Q: The binder covers a patch of strands and neighboring loops, part hydrophobic and part acidic, on a bacterial enolase C-terminal domain-like protein. The target sequence, possibly a single domain, is: HADTPDAMREYVAKHRELGYLGHSVKIGAVDSEGGPVLDAERIKASLADQKPGEFFIVDANGGLTPEMALRIFRLLPKGLDFVLEAPCKTWRETKSLRQRCDVPFSLDEL

The starting binder is a nanobody: QVQLVESGGGVVQAGGSLRLSCAASGSSIRVLLMAWYRQAPGNVRRLVAAINLVTDKINYEDSVRGRFTISRDNAENTVSLQMNSLKPEDTAIYYCNVFVKDLRTGEYYNSWGQGTQVTVSS

Modelled complex:
């Protein structure tokens, strides 16, 4: 229930008040509500008040197909500064997506 | 959990230089962002410089731009803050902060160093 765009914006604001620069937010939930359109709103709300030096992880937990991710990206304003974590369930899908966008990925399997 | 080792603080005359270092280590962690903050007496802790270890983007507070340089060391998860042309206004406790992923749980967290005093005498 902390997953509406407004709730995510407030969550980020609370962590910013604690002095943190690093923020993680979740997208890619398998529920049927919203899909890529809602995930785009989640990202926009989370980053709406981004300050210089802040680092945002947008964590999909493997919940996107390449096509879903690309649709999200088309709905976002240009120039949003975030790193996408675990976009797709498989490495093949993730590799395919990486070749088709310029969003930085976090794929650390260590 | 992450362990932070800070070094390089001390007393220096105005116009001098100091180099701070912060090394982050730990089992099953990935460090994503390393930053330096400072807190002068009676003031809130404020960002000085940050480096995004995923994208290599760097950000500086306006008052230190051109005088301070944050850089990553070849050593794993180690960053340095080279502080040149130091002014009495730079006197503060400098804190390292890291944004980390715990690879065992998948959770992200921030962690603070214990701080190191920098004193710039006029």
């Amino acid at each position: 229930h902390a997953d509406t765009p407004d709730a995510m914006r407030e969550y980020v604001a609370k962590h910013r008040e604690l002095g943190y620069l690093g923020h993680s937010v979740k997208i890619g939930a398998v529920d049927s509500e919203g899909g890529p359109v809602l995930d785009a709103e989640r990202i926009k709300a989370s980053l709406a008040d981004q300050k210089p030096g802040e680092f945002f992880i947008v964590d999909a937990n493997g919940g996107l197909t390449p096509e879903m991710a690309l649709r999200i990206f088309r709905l976002l304003p240009k120039g949003l500064d975030f790193v996408l974590e675990a976009p797709c369930k498989t490495w093949r899908e993730t590799k395919s997506l990486r070749q088709r966008c310029d969003v930085p990925f976090s794929l650390d399997e260590l | 959990q992450v362990q932070l080792v800070e070094s390089g603080g001390g007393v220096v005359q105005a116009g001098g230089s100091l180099r701070l270092s912060c090394a982050a280590s730990g089992s099953s962690i990935r460090v994503l962002l390393m930053a330096w903050y400072r807190q002068a007496p009676g003031n809130v802790r404020r960002l000085v410089a940050a480096i995004n270890l995923v994208t290599d983007k760097i950000n500086y507070e306006d008052s230190v731009r051109g005088r301070f340089t944050i850089s990553r060391d070849n050593a794993e998860n180690t960053v340095s803050l080279q502080m040149n042309s130091l002014k009495p206004e730079d006197t503060a406790i400098y804190y390292c902060n890291v944004f980390v992923k715990d690879l065992r749980t998948g959770e992200y967290y921030n962690s603070w160093g214990q701080g190191t005093q920098v004193t710039v005498s006029s």

How do they meet?

A: The binder's CDR loops surround target Phe55, with CDR1 and CDR3 also reaching the target's Ile57 and its acidic Glu85 and Asp108. Framework residues cover target Leu21. Numbering is sequential along each chain and follows no antibody scheme. All structures and effects on binding here are a prediction model's presumably reasonable guesses, not measurements.

Q: What does A50I do in CDR2?

A: It is predicted to be harmless but no help, so Ala50 stays. Alanine only grazes target Leu21 and Gly53, whereas isoleucine rests against both. Elsewhere, binder Tyr108 gains a hydrogen bond to target Glu85 and binder Leu103 leaves target Leu110, so the changes may offset one another.

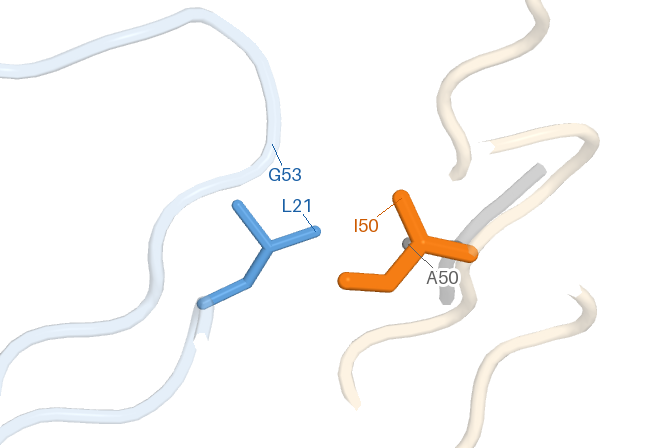
A50I beside target Leu21 and Gly53, with the old side chain gray, the new one orange and target residues blue. These views use one predicted model apiece and draw its polar contacts as dashes; the description keeps to bonds found in a majority of the models.

Q: And N59Y, also in CDR2?

A: This is a predicted gain, and the mutant becomes the best design so far. Both asparagine and tyrosine lie against target Pro52 and Gly53. A proline ring and a glycine's exposed backbone offer a surface that a broad aromatic ring probably covers better than a small amide.

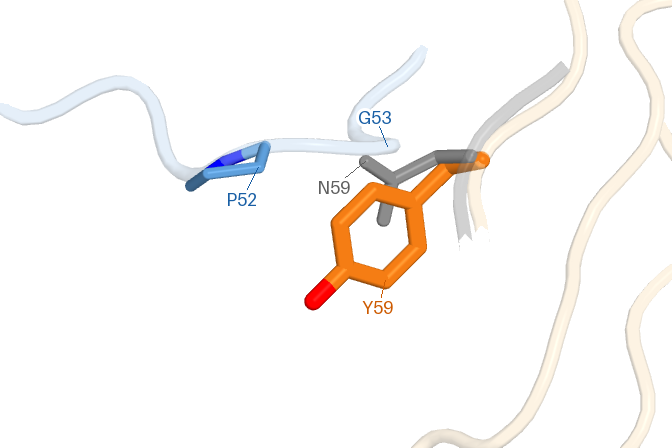
N59Y beside target Pro52 and Gly53.

Q: What about enlarging that ring with Y59W?

A: By the model, the mutant is about as likely to bind, and Tyr59 is kept. Tryptophan covers the same two target residues. Binder Phe99 picks up target Ser24 and binder Tyr108 hydrogen-bonds to target Asp59, without evident benefit. One ring may be enough here.

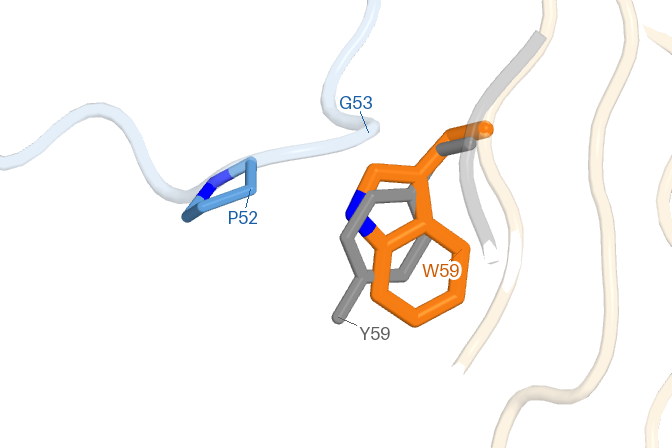
Y59W with target Pro52 and Gly53.

Q: How does Y59M fare?

A: It is predicted to be harmful. Methionine still meets target Pro52 and Gly53, but a flexible chain may fit them less well than a flat ring. A salt bridge between binder Arg30 and target Glu85 also disappears.

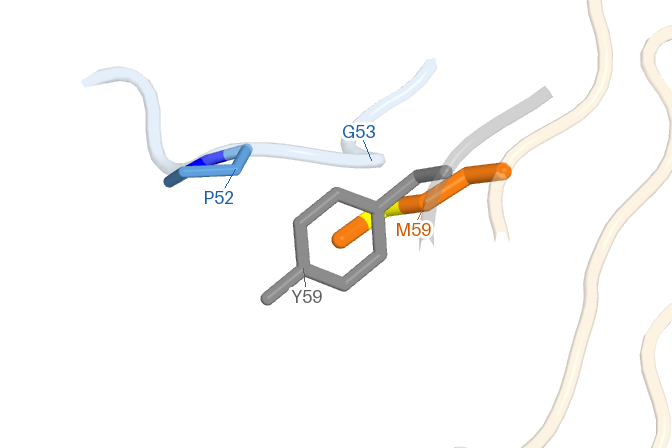
Y59M near target Pro52 and Gly53.

Q: In CDR3, what happens with Y108L?

A: The substitution is predicted to destabilize the complex. Leucine keeps tyrosine's contacts with target Ser24 and Ile57 but cannot make its hydrogen bond to target Glu85, although binder Lys101 now leans on that glutamate. Losing either the ring or the hydroxyl could be responsible.

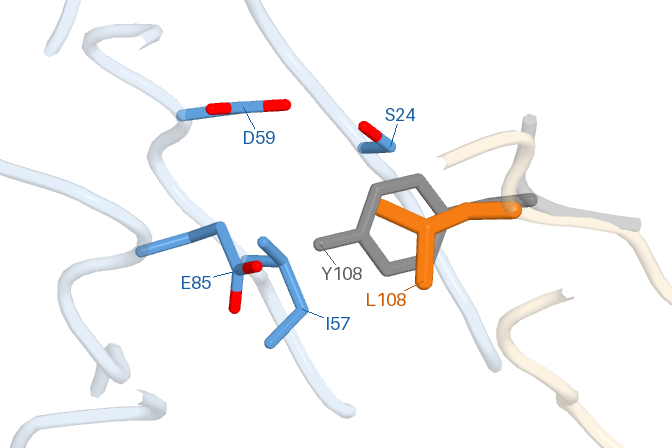
Y108L among target Ser24, Ile57, Asp59 and Glu85.

Q: And Y108F?

A: It is predicted to be helpful, and joins N59Y in the best design so far. Phenylalanine also gives up the hydrogen bond, yet it lies against target Asp59 and Glu85 as well as Ser24 and Ile57. Binder Lys101 again leans on target Glu85. Since the leucine mutant shares that shift, the ring is the likelier advantage, and it may settle better without the hydroxyl.

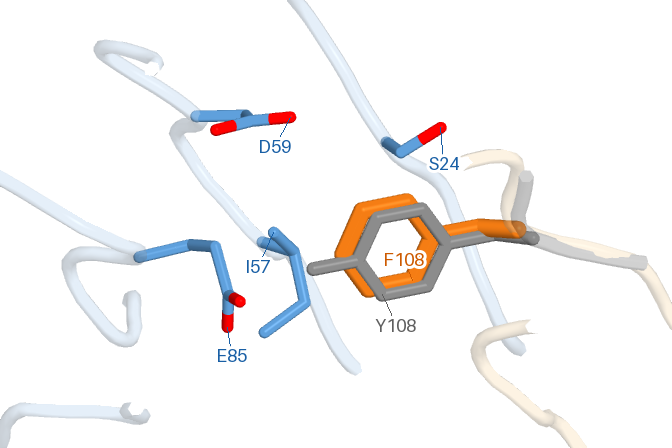
Y108F among target Ser24, Ile57, Asp59 and Glu85.

Q: What if F108G removes the side chain?

A: The predicted loss is large. Phenylalanine spans target Ser24, Ile57, Asp59 and Glu85, while glycine makes no lasting contact with the target. It probably leaves that patch uncovered and may also loosen CDR3.

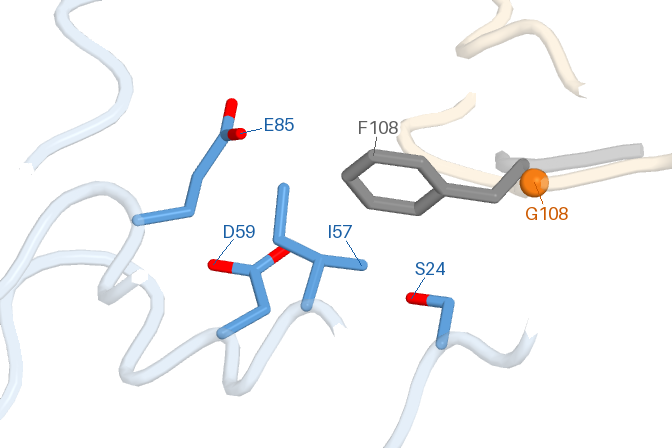
F108G with target Ser24, Ile57, Asp59 and Glu85.

Q: What does a positive charge do there, in F108R?

A: It makes the mutant less likely to bind, by the model, so Phe108 stays. Arginine forms salt bridges with target Asp59 and Glu85, hydrogen-bonds to Ser24 and still touches Ile57. However, binder Arg30 loses its hydrogen bonds to target Ser106 and the Leu107 backbone, and binder Leu32 parts from target Ile57. The new charge pairs may not repay those losses and the cost of shedding water.

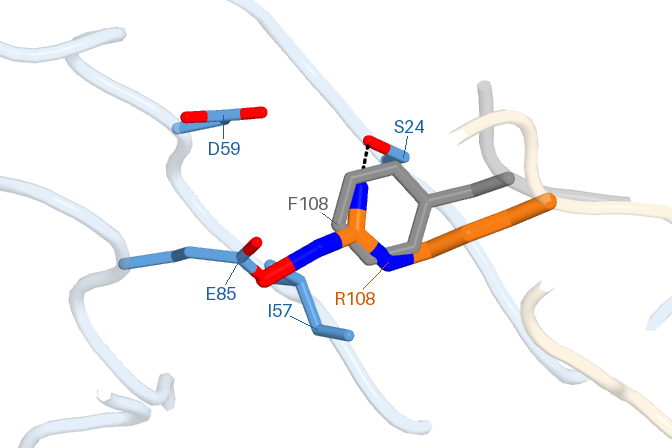
F108R near target Ser24, Ile57, Asp59 and Glu85.

Q: Back in CDR2, how about V54I?

A: The predicted effect is neutral, and Val54 is retained. Either side chain sits against target Phe55 and Val83, so the extra carbon seems to be accommodated without finding a new partner.

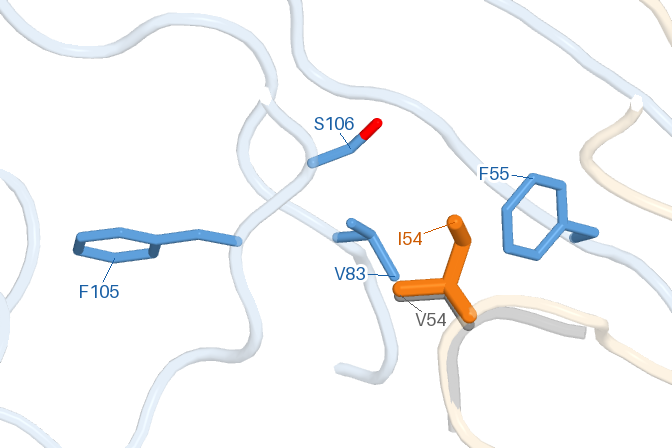
V54I beside target Phe55, Val83, Phe105 and Ser106.

Q: What follows from K101L in CDR3?

A: It is predicted to destabilize the complex severely. Lysine lies along target Glu85 and forms salt bridges with both it and Asp108, whereas leucine hardly reaches Glu85. Binder Phe108 also loses target Asp59, though binder Arg30 gains packing against target Leu107. This acidic area appears to need a long, positively charged partner at this position.

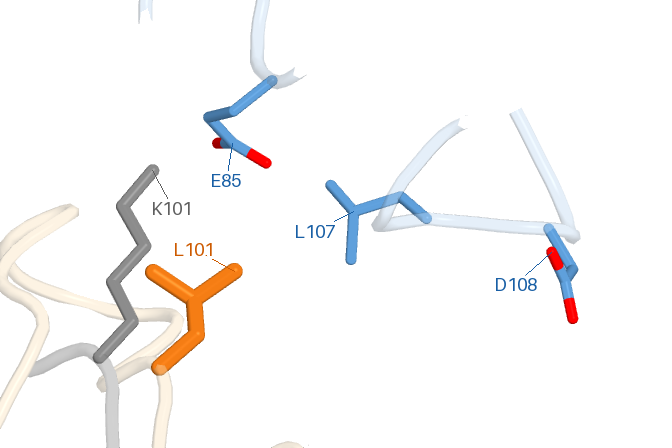
K101L with target Glu85, Leu107 and Asp108.

Q: And Y59R in CDR2?

A: The model makes this mutant far less likely to bind. Arginine keeps tyrosine's contacts with target Pro52 and Gly53 and adds a hydrogen bond to the Pro52 backbone, while binder Trp112 meets target Tyr20. These contacts do not explain the drop. Perhaps a flexible, charged chain is a poor replacement for a ring here.

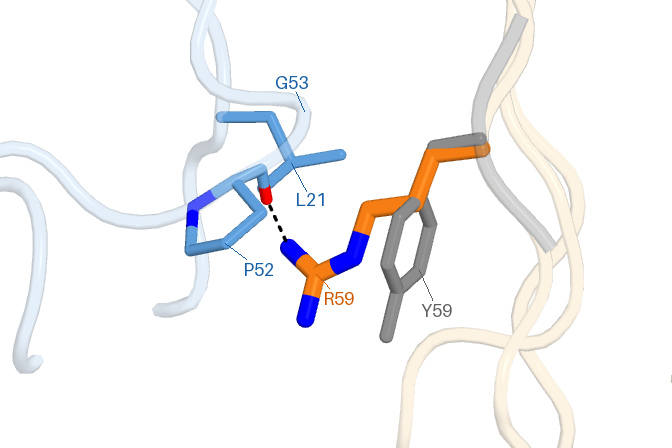
Y59R beside target Leu21, Pro52 and Gly53.

Q: In CDR1, what does L32F do?

A: It brings a predicted loss. Like leucine, phenylalanine touches target Phe55 and Ile57, but CDR3 gives up packing: binder Phe99 with target Ile57, binder Lys101 with target Glu85, and binder Phe108 with target Asp59. The bulkier ring may crowd its neighbors.

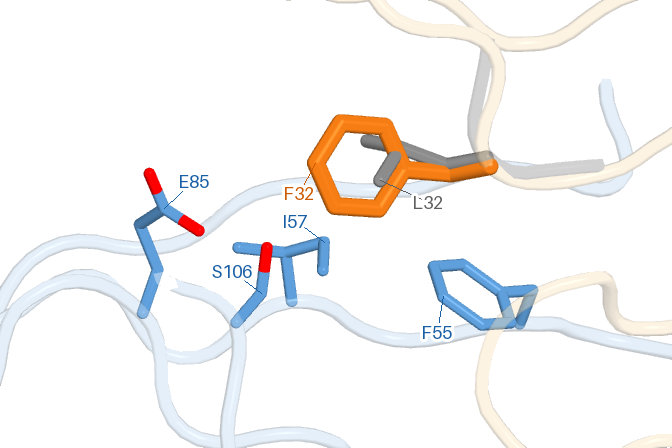
L32F among target Phe55, Ile57, Glu85 and Ser106.

Q: And going smaller, with L32G?

A: That is predicted to be harmful too, so Leu32 stays. Glycine loses target Ile57 and only brushes Phe55. Binder Arg30 drops its hydrogen bonds to target Ser106 and Leu107, and binder Phe99 leaves target Ile57. Leucine seems to be a good size for filling this space while supporting nearby contacts.

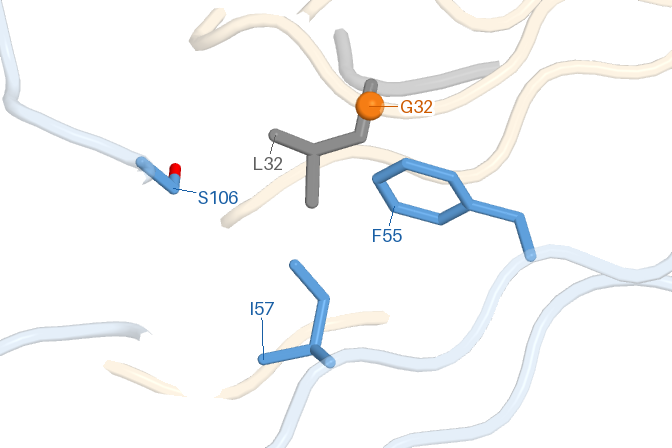
L32G near target Phe55, Ile57 and Ser106.

Q: What about the adjacent substitution L33I?

A: It is predicted to destabilize the complex. Both isomers contact target Leu21 and Phe55, but binder Arg30 loses those same hydrogen bonds and binder Leu32 slips off target Ile57. Isoleucine branches closer to the backbone, which may shift CDR1.

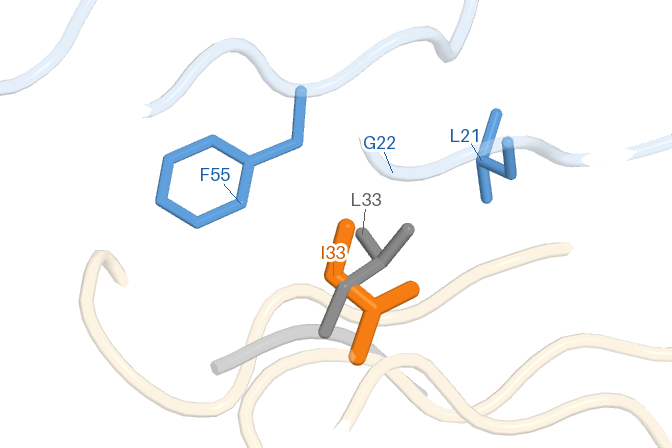
L33I beside target Leu21, Gly22 and Phe55.

Q: How does Y59S compare with the best design so far?

A: It is less likely to bind, by the model. Serine loses target Pro52 and scarcely reaches Gly53, so it is probably too short to cover the surface under the tyrosine ring.

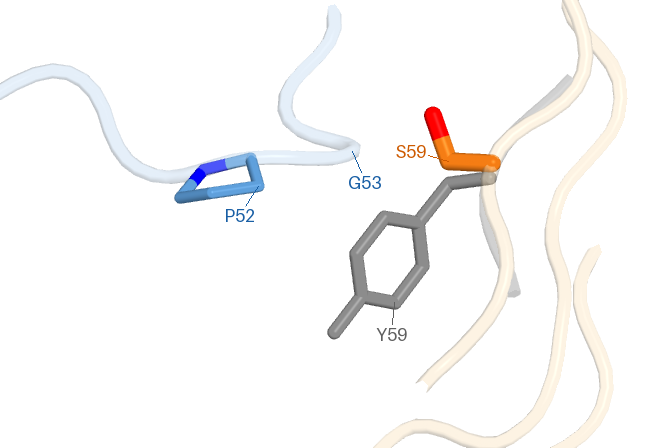
Y59S with target Pro52 and Gly53.

Q: And an acid there, Y59D?

A: The result is a predicted loss, and Tyr59 remains. Aspartate keeps target Gly53 but not Pro52. Binder Tyr37 gains target Leu21, while binder Phe99 and Phe108 lose target Ile57 and Asp59, respectively. A short, charged side chain presumably has little to offer the proline.

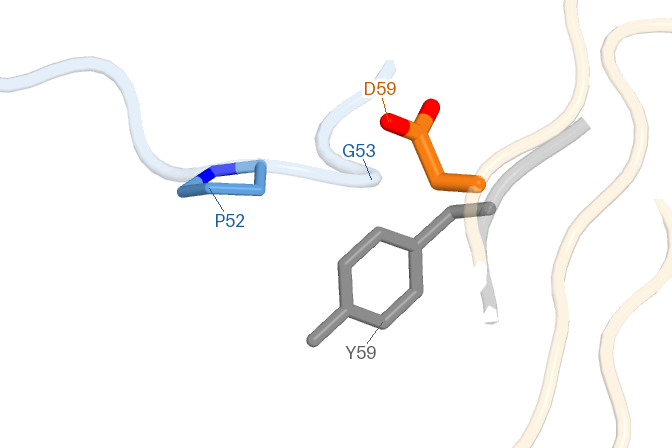
Y59D near target Pro52 and Gly53.

Q: What does L33N do in CDR1?

A: It is predicted to stabilize the complex, and is carried forward with N59Y and Y108F. Asparagine keeps leucine's contact with target Phe55 but gives up Leu21, so the contacts do not account for the gain. Like leucine, it lacks isoleucine's branch next to the backbone, and its smaller, polar end might suit the loop better.

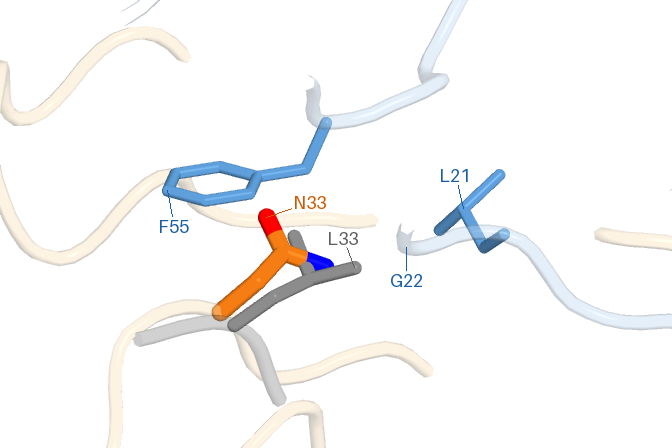
L33N beside target Leu21, Gly22 and Phe55.

Q: With binder Asn33 in place, how does L32F fare?

A: It is again predicted to be harmful, and Leu32 is kept. The ring adds target Ser106 to leucine's contacts with Phe55 and Ile57. Binder Arg30, however, loses its salt bridges to target Glu85 and Asp108 and its hydrogen bond to the Leu107 backbone. In both backgrounds, extra bulk here seems to disturb other contacts.

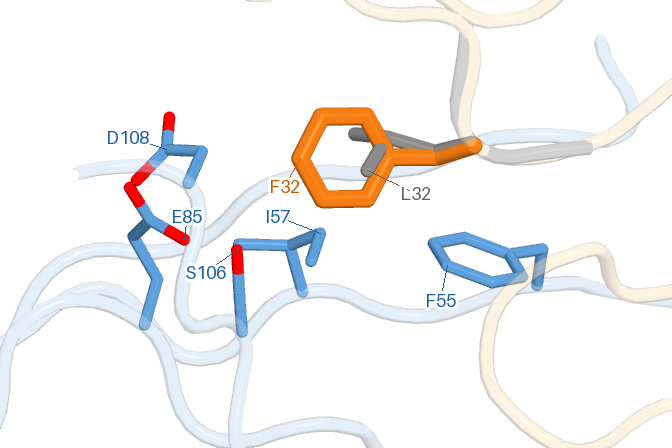
L32F among target Phe55, Ile57, Glu85, Ser106 and Asp108.

Q: And Y59H?

A: There is no clear predicted gain or loss, so Tyr59 stays. Histidine lies against target Pro52 and Gly53 as tyrosine does. Together with tryptophan, it suggests that having a flat aromatic ring matters more than which ring it is.

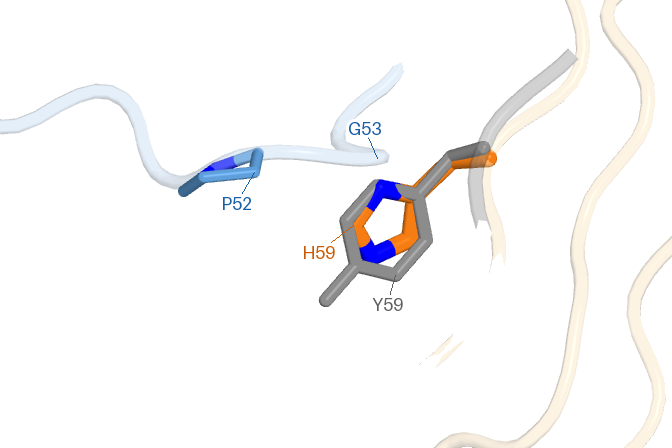
Y59H with target Pro52 and Gly53.

Q: Which design comes out best overall?

A: The one carrying L33N, N59Y and Y108F. By the model, it is far more likely to bind than the starting nanobody, and its interface is predicted with confidence. Its sequence is: QVQLVESGGGVVQAGGSLRLSCAASGSSIRVLNMAWYRQAPGNVRRLVAAINLVTDKIYYEDSVRGRFTISRDNAENTVSLQMNSLKPEDTAIYYCNVFVKDLRTGEFYNSWGQGTQVTVSS

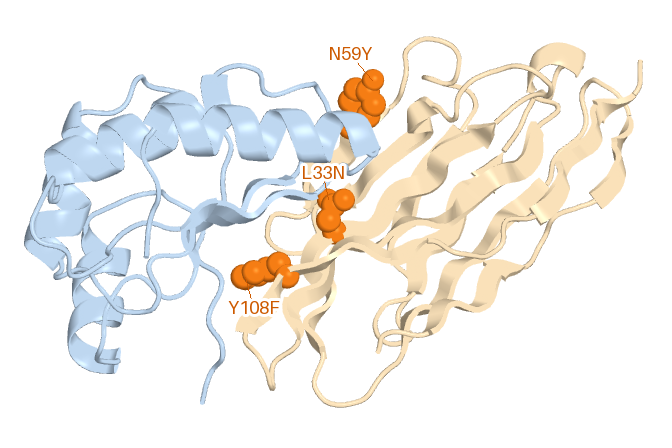
The whole final complex, with the target pale blue, the binder pale orange and the side chains from L33N, N59Y and Y108F as orange spheres.

Q: What does this target want from a binder?

A: The predictions favor close packing around target Phe55 and Ile57, supplied by binder Leu32, Val54, Phe99 and Phe108, though Phe99 is never varied. Binder position 32 does best with leucine, 54 accepts valine or isoleucine, and 108 prefers phenylalanine even to residues that make polar bonds. Position 33 favors asparagine, for unclear reasons.

Around that center, they favor an aromatic ring at binder position 59, over target Pro52 and Gly53, and lysine at 101, facing target Glu85 and Asp108. Binder Arg30 pairs with the same acids. It is not varied either, but several predicted losses coincide with its bonds breaking.

In the binder, the predictions argue against glycine or a bulky ring at 32, isoleucine at 33, nonaromatic residues at 59, leucine at 101, and giving up the ring at 108. An added hydrogen bond or salt bridge is no guarantee of a predicted gain, especially where it replaces a well-placed ring.